Scientist: An arginine stands out at this site, held by two acidic side chains and the backbone of our nanobody. The target is molybdenum cofactor guanylyltransferase from Alphaproteobacteria: MMVAAVILAGGRATRMGGGDKPLLALRDRPLLAHVIDRLDPQVEAMAISANGDPARFAAYDLPVLPDATPDFPGPLAGIVAGMDWAAAKGFSHILSAPGDTPFLPADLVVRLARHPFAMAESRGRKHPVVALWPVVLREAIRKALAGGERRVGRVAAEFGARSVRFDGPEDPFFNVNTPEDLDEAQNRLAT

The starting nanobody is: QVQLVESGGGMVQPGGSLRLSCAASGFTFPALLMSWVRRAPGKGPEWVSVILPELDMISYADSVEGRFTISRDNAKNTLYLQMNSLKPEDTALYYCARLVTDSSRTVETYWGQGTQVTVSS

Backbone model:
């Protein structure tokens, strides 16, 4: 199994002054930098999924992948673009993750990779955007997207994605959406 | 004309075993994904087992892992599901499914008609 990470970085900081949410600072570094640090030891390559000017991510020296099908916005479009890129590079899988999840588990890929297709779960809640996708399914997922499907979890379940639990005292898939979330993230880093 | 035909269902007591077969015909291209899916009375579809043939990888739903075994015979173009230690909650209509990419790079999912499995004392 050859795994590349695809970080979904298209989120906007609507509730925190606008701009790109993954570029908001957490402990003097962008959220995206924390996500990269968590994933880099676990994968063979990484790419950023985002539309618009790729220069805003130039500091990371990673490929920036626009959506393959701009008529259908959302995380599935970024996942399909990531699968196309990874397949062309000879990878068998991608690990998708949001650019605003700074506390991803250190064993995320190893635990998901026990299964051919898997998504993360914590505290009874599925996190289908944090998932290990076999690239051989990319055309089937593209067809679902073209047919109007937008729900990542429904597509993943349709093609047999296993749900893998990451239990613990804190939610490793905590995402930053609000100023209160950013304060909570700062507190977790202090401990 | 492509076709998937399930067989091997029936009635069995709890703790018993059944082997389901899914015979495929008319397919000219390899499958990208093969699966068993079940529908219990009053419930939506639940995937049971998946093969990704190109990756030689197999997965099972938590509810059947350790009890069910998916396999295939390429020469007979047949998919199997060996079901051991059957429980009443395994009662369902079992379908096989196949995802195929044709020469035009169009993907289609094909389903069989299903075979009924009933587990009751």

Colleague: That is the target's R162. All structures and changes in binding here come from computation, not measurement.

Scientist: Every substitution is in the binder. What about M57V in CDR2, where methionine lies against the target's M1 and P116?

Colleague: It ranks lower than the start, with no reliable pose. Valine may be too short to reach both residues.

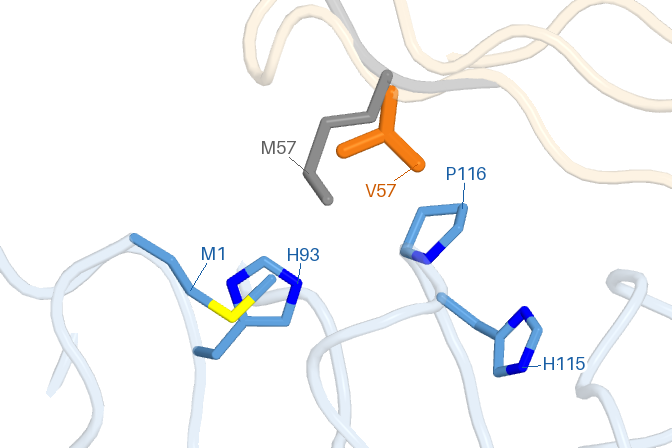
M57V near target M1, H115 and P116, with the old side chain gray, the new one orange and target residues blue. These views use one predicted model apiece and draw its polar contacts as dashes; a bond that most other predictions lack is treated as absent in the text.

Scientist: And L52R with L99D? L52 in CDR2 touches target P116 and P134, and L99 in CDR3 touches A140.

Colleague: That candidate ranks far lower and cannot be placed confidently. Charges probably suit these nonpolar contacts poorly, though either substitution could be responsible.

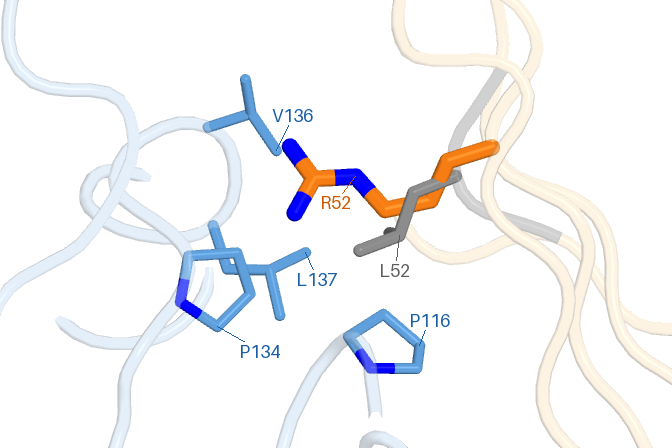
L52R overlaid on the earlier pose, near target P116 and P134.

Scientist: How about L33G with V107L? L33 in CDR1 meets target L137 and F159. V107 in CDR3 rests on target E139 and A140, with a backbone hydrogen bond to K143.

Colleague: The pair is expected to hurt badly, and its pose is uncertain. Glycine removes a hydrophobic side chain, while leucine may crowd the target's helix.

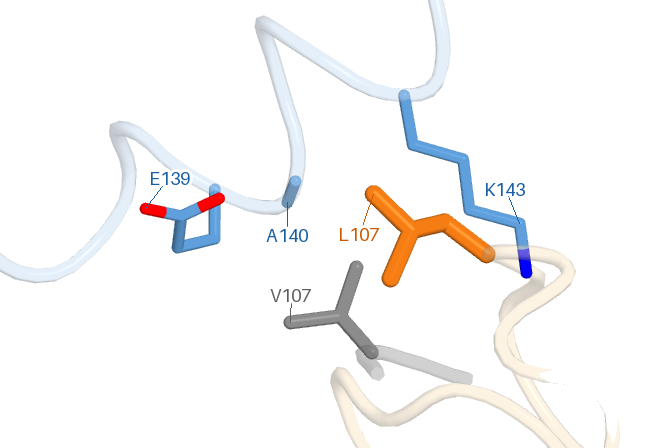
V107L overlaid beside target E139, A140 and K143.

Scientist: Suppose L33I and L52D change the leucines facing target F159 and the prolines.

Colleague: That gives a much poorer predicted binder, without a dependable pose. Burying aspartate could be costly, but isoleucine may contribute too.

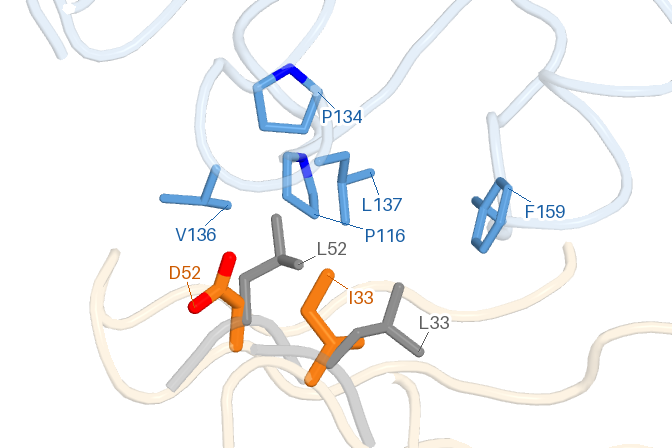
L52D and L33I overlaid near target P116, P134, L137 and F159.

Scientist: S59 in CDR2 sits against target P116. What does S59R do?

Colleague: It ranks far lower. No clear pose emerges, but a bulky positive side chain would plausibly be unwelcome near target R162.

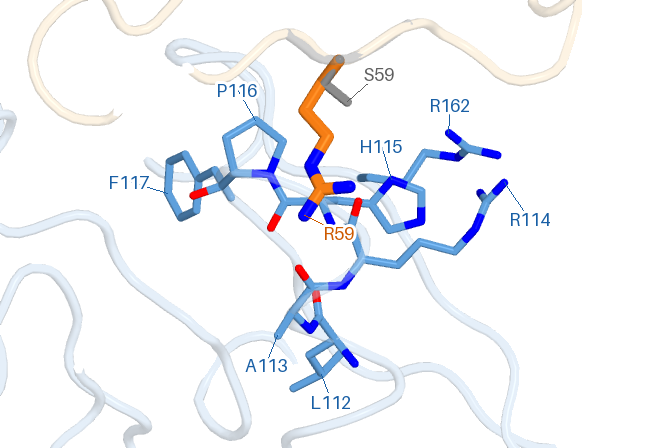
S59R overlaid near target H115, P116 and R162.

Scientist: What of aromatics, L52Y and L99F, where the leucines meet the target's prolines and A140?

Colleague: Together they are expected to hurt greatly. The geometry is unresolved, though one or both rings may be too large.

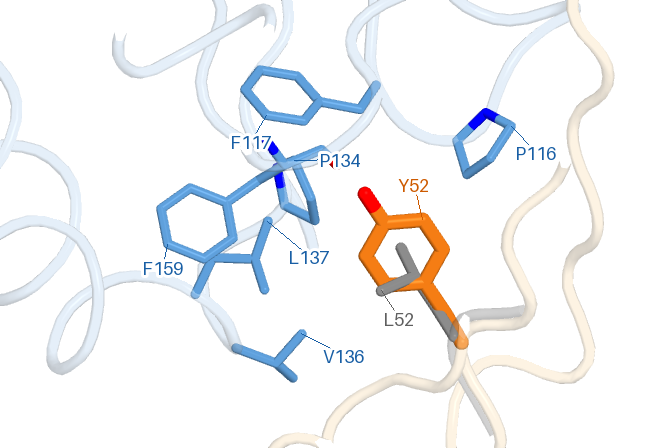
L52Y overlaid among target P116, F117, P134 and F159.

Scientist: And L55W with V107I? L55 in CDR2 only grazes target S92, H93 and P134, while V107 lies along the helix at A140.

Colleague: This ranks lower, so the start remains the current lead. Added bulk might explain it, but there is no trustworthy pose to say where.

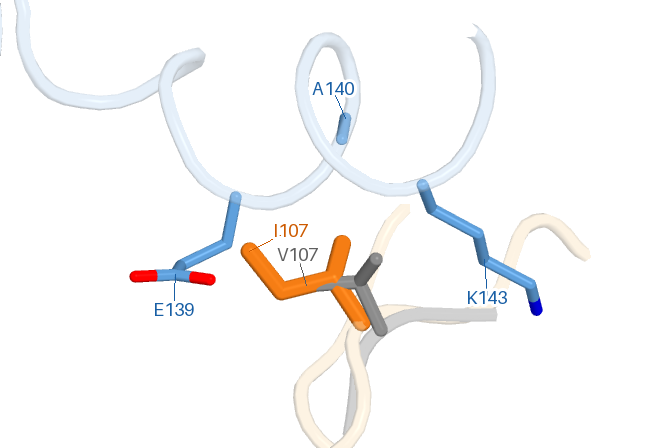
V107I overlaid against target E139, A140 and K143.

Scientist: T101 in CDR3 has no lasting contact with the target. What happens with T101Q?

Colleague: It ranks far higher and becomes the current lead. Q101 packs against target E139, and the binder's R105 now does too. The longer side chain probably bridges a gap and may help settle the loop.

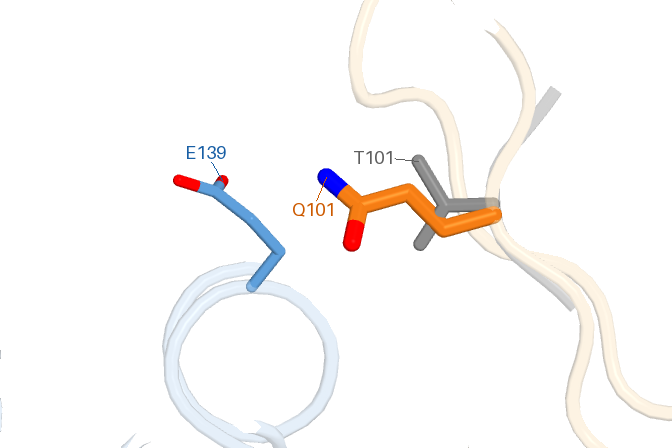
T101Q beside target E139.

Scientist: On that background, what about L52I, where leucine touches target P116 and P134?

Colleague: It is a better predicted binder and is carried forward. I52 keeps both prolines, while binder E54, L55 and M57 gain contacts with target V136, H93 and H115, respectively. A different shape with the same size and hydrophobicity seems to seat CDR2 more closely.

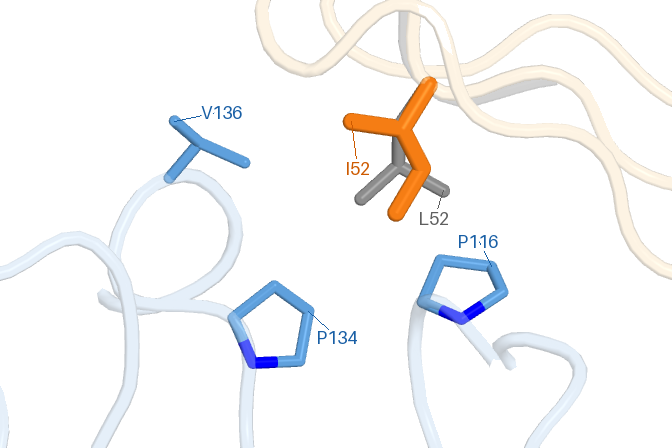
L52I with target P116, P134 and V136.

Scientist: E54 now rests on target V136. How does E54I fare?

Colleague: Far lower in rank than the current lead. Isoleucine hardly reaches V136, so a nonpolar partner does not guarantee better packing. Branching near the backbone may disturb the loop.

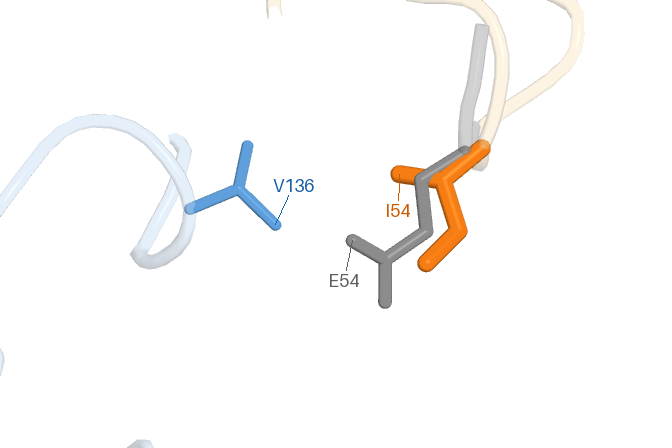
E54I beside target V136.

Scientist: What about L33I alone, where leucine contacts target L137 and F159?

Colleague: It is expected to hurt severely, and no convincing pose remains. The swap that helps at position 52 apparently gives an unsuitable shape here.

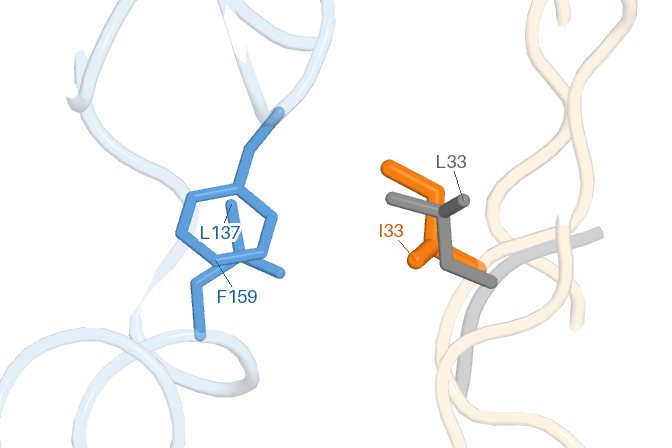
L33I near target L137 and F159.

Scientist: And M57V, now that methionine touches target H115 as well as M1 and P116?

Colleague: This time it ranks far lower, again without a reliable pose. Both results suggest that methionine's reach or flexibility matters.

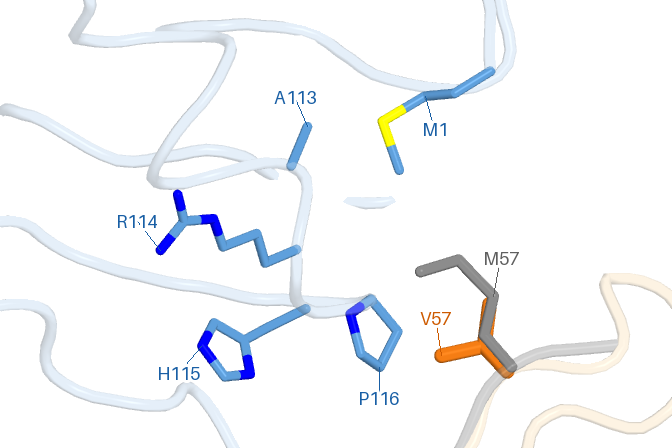
M57V overlaid near target M1, H115 and P116.

Scientist: Consider L32R with L55R. L32 in CDR1 brushes target V136, and L55 leans on H93.

Colleague: The candidate is a much poorer predicted binder, with uncertain placement. Long, charged side chains may fit poorly here, but their effects cannot be separated.

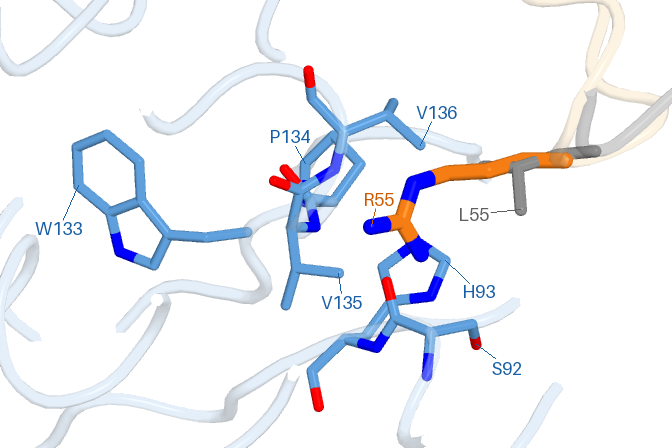
L55R overlaid near target S92, H93, P134 and V136.

Scientist: What about I58A with S59D in CDR2? I58 skims target P116, and S59 packs against it.

Colleague: The pair ranks higher and becomes the current lead. A58 still only skims P116. D59 packs against target H115 and P116, hydrogen-bonds to H115 and forms a salt bridge with R162, although binder L33 loses target L137. The new polar contacts are a likely reason, but neither substitution is tested alone.

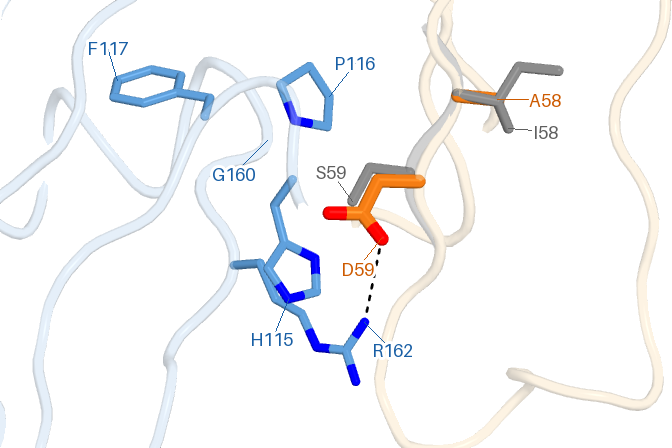
S59D and I58A with target H115, P116 and R162.

Scientist: Then D59Q with V107D? D59 has those contacts, and V107 lies against target E139, A140 and K143.

Colleague: They are expected to hurt substantially, and the pose is unclear. Glutamine gives up the charge that pairs with R162, and aspartate at 107 may repel E139.

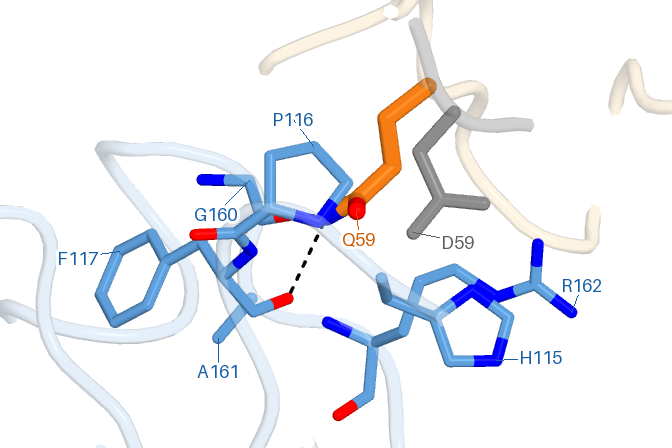
D59Q near target H115, P116 and R162.

Scientist: How does L99K do, replacing the leucine on target A140?

Colleague: It ranks far lower. K99 contacts target F159 instead, binder L33 regains target L137, and binder V107 stops packing against K143. Placing a charge on this nonpolar patch probably costs more than the new contacts return.

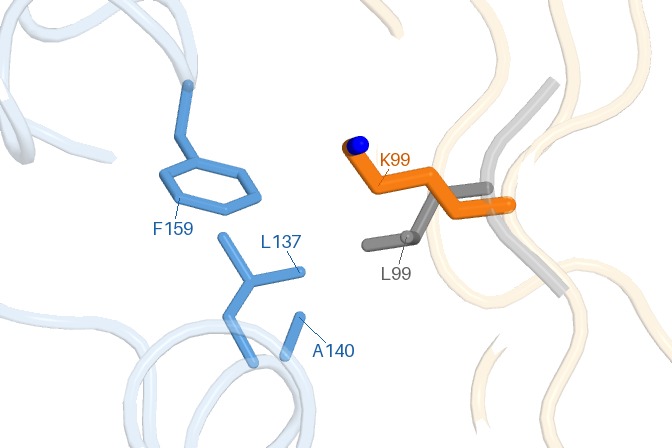
L99K among target L137, A140 and F159.

Scientist: And L33K with V50Y? L33 touches target F159, while V50 in CDR2 scarcely meets G160.

Colleague: That is a poorer predicted binder. K33 and Y50 hydrogen-bond to the target backbone at F159 and G160, respectively. Y50 also packs against G160 and P116, while binder I52 loses P116. The new bonds may not repay the lost nonpolar packing.

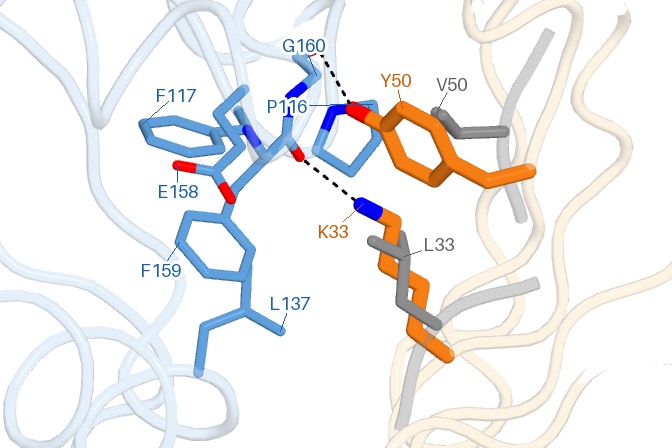
V50Y and L33K near target P116, F159 and G160.

Scientist: Which candidate ranks highest overall?

Colleague: The one carrying L52I, I58A, S59D and T101Q. It is a far better predicted binder than the start, with a confidently modelled interface. Its sequence is: QVQLVESGGGMVQPGGSLRLSCAASGFTFPALLMSWVRRAPGKGPEWVSVIIPELDMADYADSVEGRFTISRDNAKNTLYLQMNSLKPEDTALYYCARLVQDSSRTVETYWGQGTQVTVSS

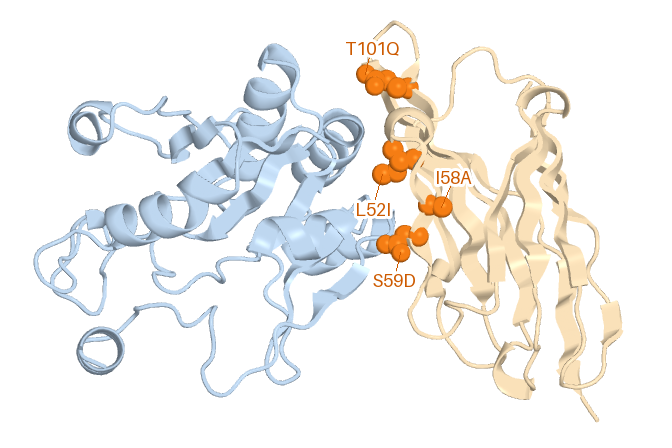
The final complex, with the target pale blue, the binder pale orange and side chains that differ from the start as orange spheres.

Scientist: So what does this target want from a binder?

Colleague: The predictions favor a closely fitted nonpolar center with polar partners on either side. In the center, the binder offers I52 to target P116 and P134, a long M57 to M1, H115 and P116, L33 to F159, and L99 and V107 to the helix at A140. On one side, the binder's acidic D59, D62 and E65 surround target R162. On the other, binder Q101 and R105 meet target E139, and E108 pairs with K143.

They disfavor arginine at binder position 59, valine at 57, isoleucine at 33 or 54, and lysine at 99. Other charges or large rings in the center also look unfavorable, though that evidence comes only from paired substitutions.